How does a small helical protein hold on to a surface that is part oil and part charge? Our target, a nucleotidyltransferase family protein from the Terrabacteria group, poses that problem. The site is mostly helical, with leucines and methionines lying among acidic and basic side chains, and a short loop offering backbone for hydrogen bonds.

Here is the target: MSGLPDLRSILDPIPWAVVGAMAARYYMPERATLDLDIAIHAGDGPEVRRRLREAGFQYEGELVIPGSSWISPEGVPLDVLELHDPWAEEALEAAQGNRDEAGFPILPMSYLILMKFEAGRLQSLADIARMLGQATPEQFQVVRDLFQRYRPADLGDLESLWLLGRMERMGPGEGTP

And here is the starting minibinder, 76 residues long: SDEERKRALQNEFAKAVILIDEADGLKADVLAARLEELREQVHEGLRDFPDAIEIFEALFSLVGRRIEPKRKREAQ

Here is the predicted structure of the unmutated complex.
């Protein structure tokens, strides 16, 4: 994605991570993505907003969930999610060691799946299934352990999405359910 | 046969993937109708493979639980 703003120079060393569709693309084939979404700890909200304004980002309003919407000087829309979840700090810290080729921190797959599951959008279910379909058994176990810790009542749904993702990935001649 | 089962599963999963990819752009009532249509197709196409139907029923339940919240967002 060319034309992305230089968020590293603006936000570092504040813990932040790419989330949403762009983060999902890191873990699965992407059909389309038009949005740049990042997450921060809610406690960093005021400082991140100040830095974005100083960098020339145009404030567009509050999100329906905690966070804000912006337009970069280059015209790129940016949503900034302010995480209040008990896992937020650990996820953002882990993201600092999980970077794409451009050096952008990407939320680890396990936390991305948990976040997308909590968001409740139907496209999020497809994204989760596709990420799980690409996951190794070890990667799936990490996701399962995270759900056991933070959303144990949803383990059944997670396993359904895992099976869906595996079955979608299977082509002619691959394994059986 | 195993090949027959795989082919049947692939056919039904292709339909499910398409519906899920389109779901955000559909009105909630349209999605509900499409989901029921898919359920009927899956039950017919996989009638010889009840284990496979069970997997789809779990998926239908998961998607179905998200229709009412979607309907409420559309009404606002």
């Amino acid at each position: 994605m060319s034309g992305l703003p230089d968020l590293r120079s603006i936000l570092d060393p504040i813990p932040w991570a790419v989330v949403g569709a762009m983060a999902a693309r890191y873990y699965m084939p992407e059909r389309a993505t038009l949005d740049l979404d990042i997450a921060i700890h809610a406690g960093d909200g005021p400082e991140v907003r100040r830095r974005l304004r100083e960098a020339g980002f145009q404030y567009e309003g509050e999100l329906v969930i905690p966070g804000s919407s912006w337009i970069s000087p280059e015209g790129v829309p940016l949503d900034v999610l302010e995480l209040h979840d008990p896992w937020a700090e650990e996820a953002l810290e882990a993201a600092q060691g999980n970077r794409d080729e451009a050096g952008f921190p990407i939320l680890p797959m396990s936390y991305l799946i948990l976040m997308k599951f909590e968001a409740g959008r139907l496209q999020s279910l497809a994204d989760i299934a596709r990420m799980l379909g690409q996951a190794t058994p070890e990667q799936f176990q990490v996701v399962r352990d995270l759900f056991q810790r933070y959303r144990p009542a949803d383990l059944g749904d997670l396993e359904s999405l895992w099976l869906l993702g595996r079955m979608e990935r299977m082509g002619p001649g691959e394994g059986t359910p | 046969s195993d090949e027959e089962r795989k082919r049947a599963l692939q056919n039904e999963f292709a339909k499910a993937v398409i519906l899920i990819d389109e779901a955000d752009g559909l009105k909630a009532d349209v999605l509900a109708a499409r989901l029921e249509e898919l359920r009927e197709q899956v039950h017919e196409g996989l009638r010889d493979f009840p284990d496979a139907i069970e997997i789809f029923e779990a998926l239908f339940s998961l998607v179905g639980r998200r229709i009412e919240p979607k309907r409420k967002r559309e009404a606002q």

Nothing here is measured: the structures are predictions, and every statement about binding is inferred from them.

At the start, the binder's first helix lays F13 against target L164 and M167, and V17 against E168. In the loop that follows, binder D21 forms a salt bridge with target R130. The third helix brings I55, L59 and L62 to the target's leucines, R65 to its D157, and R66 to its loop. This design is our reference until a trial improves on it.

We begin with V17L, in the first helix. Against the target, this form is predicted to perform better than the reference. Valine touches only target E168, while leucine, a carbon longer, also reaches A126, R130 and L164. Some contacts with target M167 and P172 fade, but binder F13 picks up L163, and R66 gains a hydrogen bond to the backbone of R121. The extra reach probably fills space that valine leaves open. V17L is carried forward as the new reference.

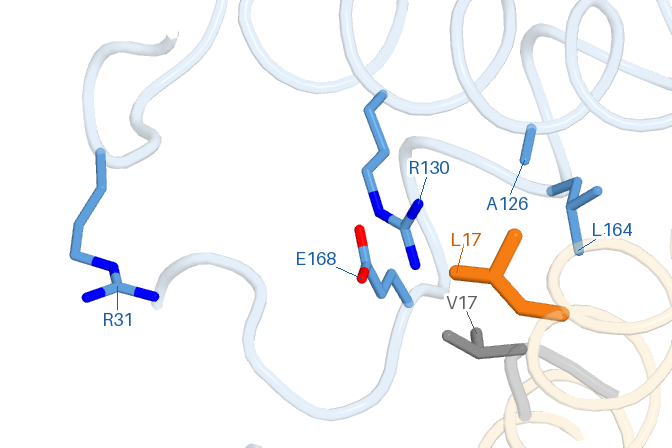
V17L with target residues A126, R130, L164 and E168, showing the old side chain in gray, the new one in orange and the target's residues in blue. The close-ups each come from a single predicted structure, whose polar contacts are dashed; the discussion ignores those that don't recur across predictions.

Next comes L9A, earlier in the same helix. Under this mutation, predicted binding is worse. Leucine and alanine both just graze target M167, so the local contacts explain little. Elsewhere, binder F13 loses target L163 and R66 loses its bond to R121, hinting that the leucine helps seat its neighbors.

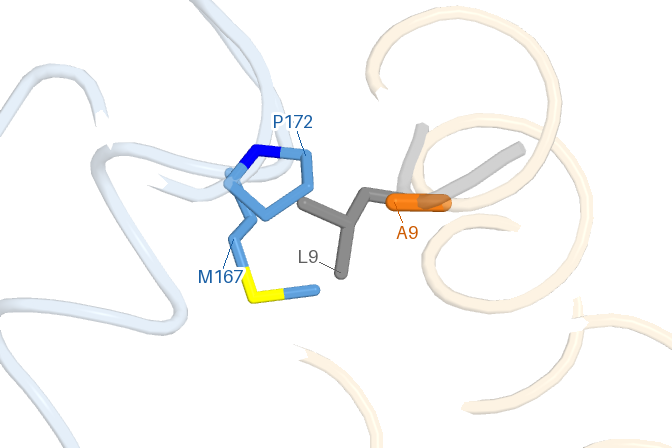
L9A near target M167 and P172, with the old binder laid onto the new pose.

The Q10M/D21R/R66W variant is expected to be a far weaker binder than the reference. Its position on the target is too uncertain to read new contacts. Of the old residues, Q10 only brushes the target, D21 pairs with target R130, and R66 hydrogen-bonds to the backbone of F117 and R121. Placing arginine opposite R130 invites repulsion, and tryptophan cannot copy arginine's bonding, but we cannot apportion the blame.

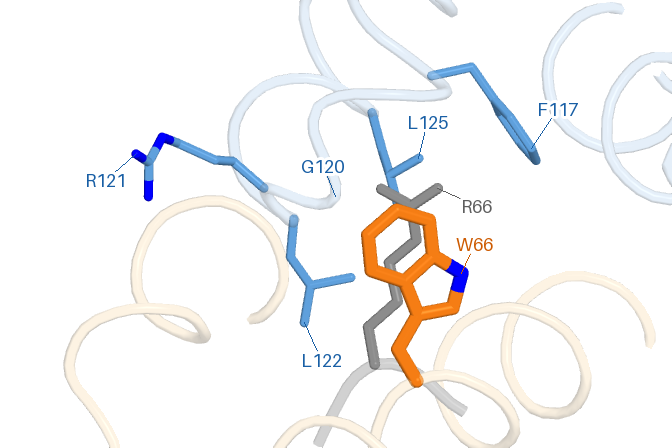
R66W with target F117, G120, R121, L122 and L125.

Now take K6R/F13Y/R66I. This form, too, is predicted to perform far worse against the target, and no reliable complex emerges. In the reference, K6 has no steady partner, F13 rests on target L163, L164 and M167, and R66 grips the loop. Both helices thus have a contact altered at once, and either change could matter.

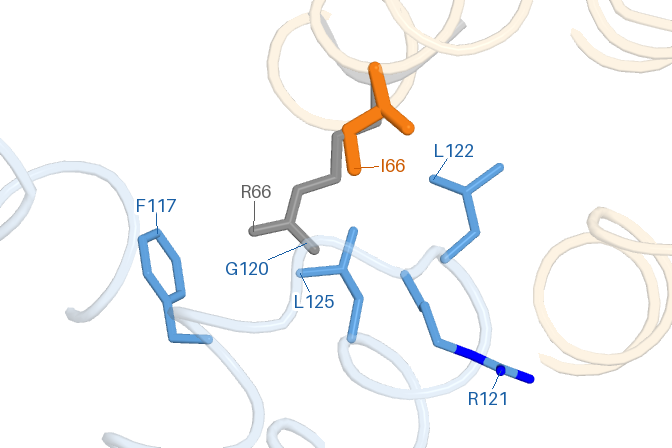
R66I with target F117, G120, R121, L122 and L125.

Under F13Y alone, computed binding is worse. The ring keeps target L164 and M167, but trades L163 for E168. Binder L17 also leaves A126, and R66 gives up its bond to R121. A hydroxyl seems poorly suited to this oily patch, although the milder loss suggests it is not the whole story of the previous trial.

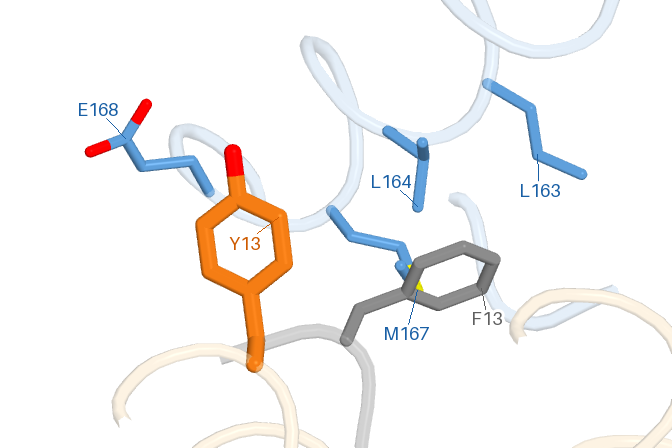
F13Y with target L163, L164, M167 and E168.

Moving to the third helix, the L62W variant is modelled as a far weaker binder than the reference. The leucine nestles among target L125, D157 and L161, whereas with tryptophan the binder finds no dependable placement. Both side chains are hydrophobic, so the likely trouble is shape: a broad, rigid indole where a compact branch fits.

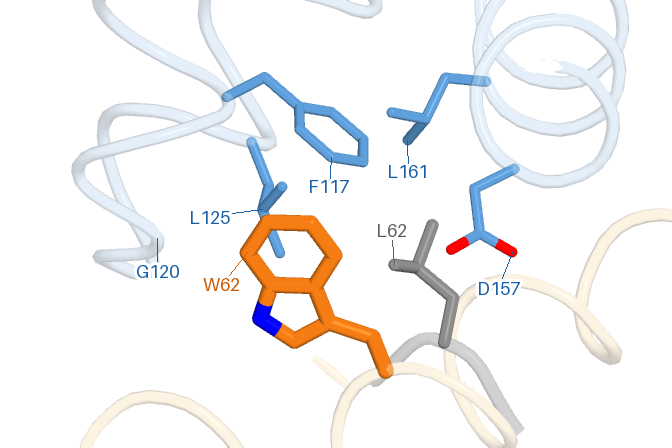
L62W with target F117, G120, L125, D157 and L161.

Back in the first helix, the F13E form is predicted to perform worse than the reference. Like tyrosine, glutamate keeps target L164 and M167 and swaps L163 for E168. It hydrogen-bonds to the backbone of E168, but also brings negative charge close to that acid. Binder I55 and F56 gain M167, while L17 loses R130 and R66 loses its bond to R121. Together, the two substitutions suggest that position 13 prefers a nonpolar group in this pose.

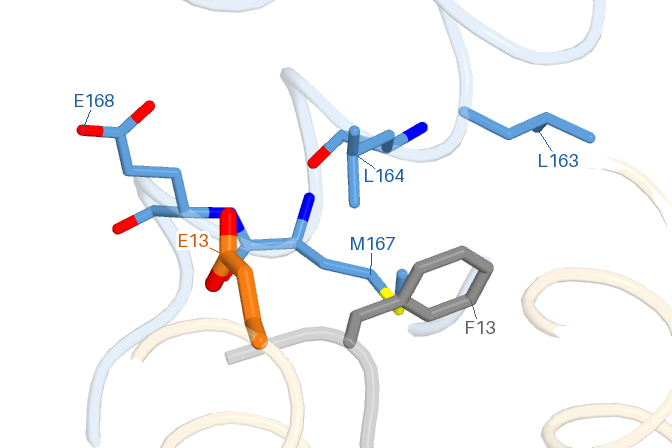
F13E with target L163, L164, M167 and E168.

Under R7Q/L17F/L31S, predicted binding is worse. Position 7 has no steady contact before or after, and serine at 31, in the second helix, gives up a faint touch on target L122. Phenylalanine at 17 keeps R130, L164 and E168, but meets A129 in place of A126. The pose shifts, bringing binder I67 to L122 and taking F13 off L163. The ring may be too bulky, though this trial does not isolate it.

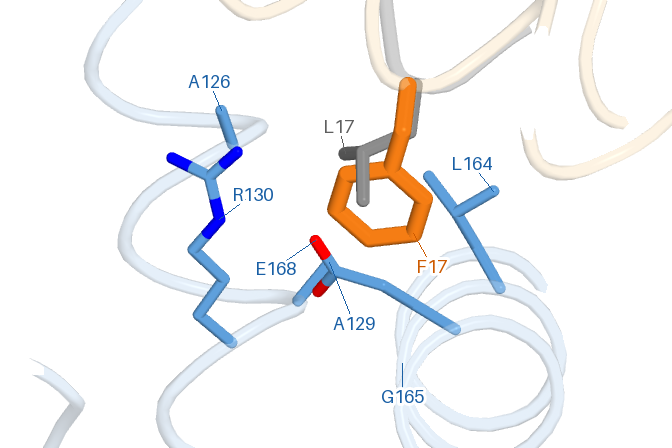
L17F with target A126, A129, R130, L164, G165 and E168.

The F13Y/A23G/R66I variant is expected to bind more weakly than the reference. Tyrosine now touches only target L164 and E168, and glycine in the binder's loop loosens the contact with L122. Isoleucine at 66 still lies along the target's loop, but its side chain cannot donate hydrogen bonds. Binder L31, F56 and L62 gain contacts, while L17 loses most of its own. Since F13Y costs something by itself, the share of the other mutations is unclear.

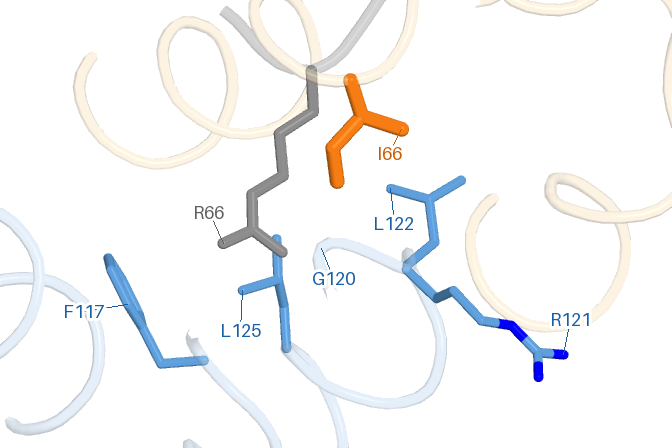
R66I with target F117, G120, R121, L122 and L125.

Consider I20V, which removes one carbon near the end of the first helix. This form is computed to perform worse against the target. Isoleucine spans target L125 and A126, and valine reaches only A126. Binder Q10 gains P172, but L17 loses A126 and R130, and D24 loses a hydrogen bond to the backbone of L122. That one carbon appears to support the fit of the surrounding residues.

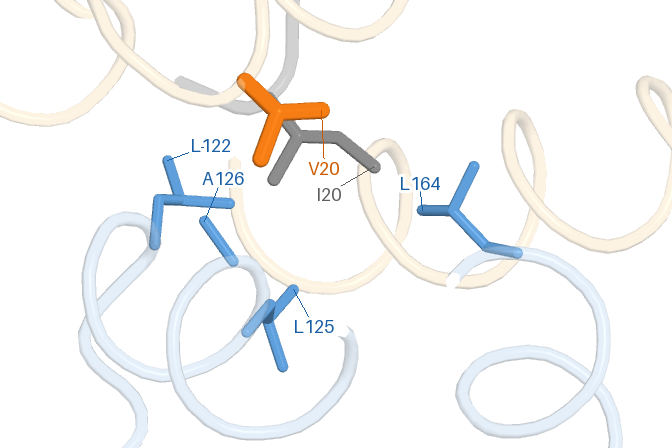
I20V with target L122, L125, A126 and L164.

Under A58G/L62Q/V63I, all in the third helix, predicted binding is far worse, and the modelled arrangement cannot be trusted. A58 and V63 make only glancing contact in the reference, while L62 sits firmly against target L125 and L161. A polar amide between those leucines is a plausible cause, but glycine may also weaken the helix.

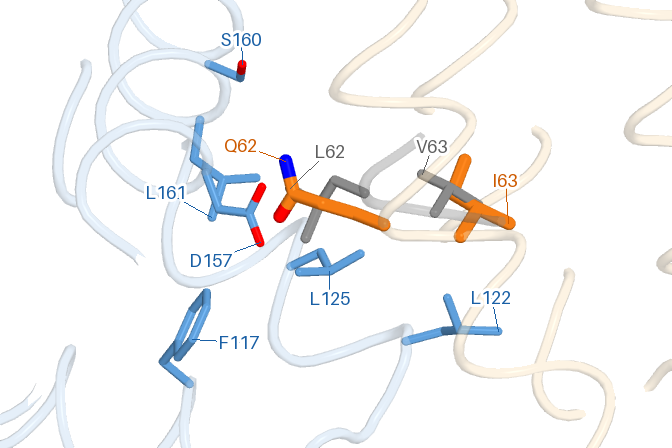
L62Q and V63I with target F117, L122, L125, D157, S160 and L161.

The D21E/L62H/R66L variant is predicted to be a weaker binder than the reference. Glutamate preserves the salt bridge with target R130, yet comes close to the like charge of E168. Histidine keeps L125 and D157 and exchanges L161 for F117. Leucine at 66 retains the contacts with G120, L122 and L125 without arginine's hydrogen bonds. Each is a possible cost, and none is tested alone.

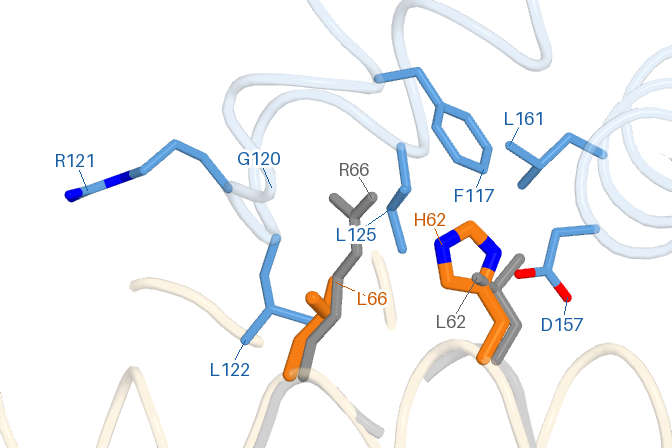
R66L and L62H with target F117, G120, R121, L122, L125, D157 and L161.

Against the target, the D21E/D24S/R66Q form is expected to perform far worse than the reference. No credible docking remains to inspect. In the reference, binder D24 hydrogen-bonds to the backbone of target L122 and Q123, just beside the stretch held by R66. Shortening both side chains may release that whole region, and D21E may add to the loss.

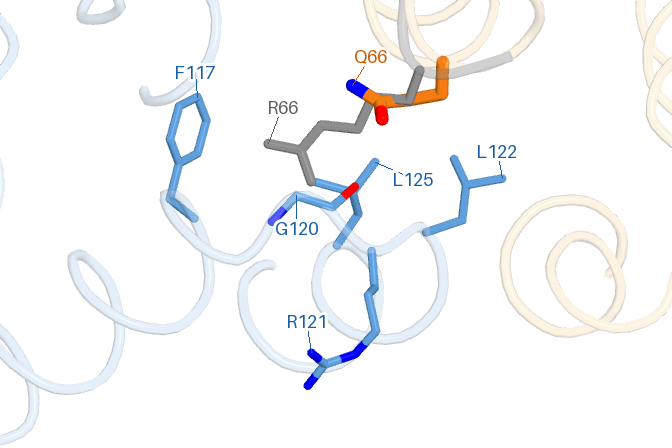
R66Q with target F117, G120, R121, L122 and L125.

Under L59R, in the third helix, computed binding is far worse. The leucine leans on target L164, and with arginine the complex has no well-defined geometry. This mutation acts alone, and the natural inference is that a long, charged side chain is costly to bury against a hydrocarbon surface.

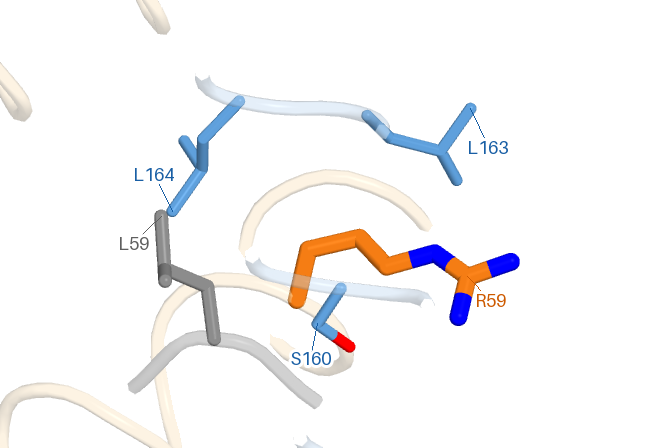
L59R with target S160, L163 and L164.

The R7I/Q10M/K72A variant is predicted to be a far stronger binder than the reference. R7 has no steady partner, but isoleucine in its place meets target M170. Methionine at 10 settles against M167, which glutamine only skims. Position 72, in the third helix, has no lasting contact either way. The pose shifts: binder N11 now touches M170 and hydrogen-bonds to the backbone of M167 and E168, while F13 leaves L163, L164 and M167. The first helix seems to find a new hydrophobic grip, but no mutation can take sole credit, and Q10M also belongs to an earlier, far weaker combination. All three are carried forward.

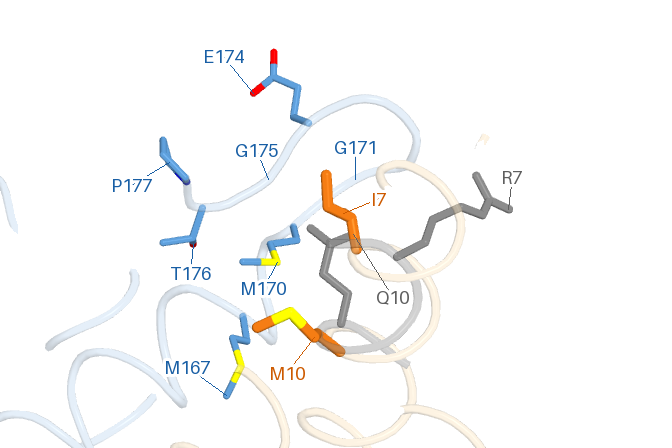
R7I and Q10M with target M167, M170, G171 and E174.

That makes R7I/Q10M/V17L/K72A our best design overall, predicted to bind far better than the start, with a confidently modelled interface.

Its sequence is: SDEERKIALMNEFAKALILIDEADGLKADVLAARLEELREQVHEGLRDFPDAIEIFEALFSLVGRRIEPKRAREAQ

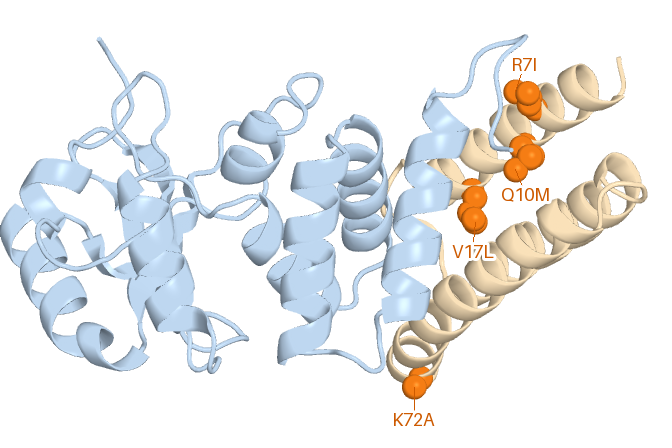
The whole final complex, with the target in pale blue, the binder in pale orange and the side chains that differ from the start as orange spheres.

So what does this target want? The predictions favor a nonpolar face along target L163, L164, M167 and M170, supplied by binder I7, M10, A14, L17 and I18 on the first helix and I55, F56 and L59 on the third. They favor leucine over valine at 17, and a compact hydrophobe at 62 against target L125 and L161, with binder L31 and I67 covering L122. Polar groups work where they have partners: binder N11 with the backbone of target M167 and E168, R65 with D157, and R66 with the backbone of F117. Every replacement of R66 fares worse, though always alongside other mutations.

The predictions argue most clearly against arginine at 59 and tryptophan at 62. They also disfavor trimming L9 or I20 and adding polarity at 13, but those lessons come from the earlier pose, and none of these positions is among the final design's main contacts.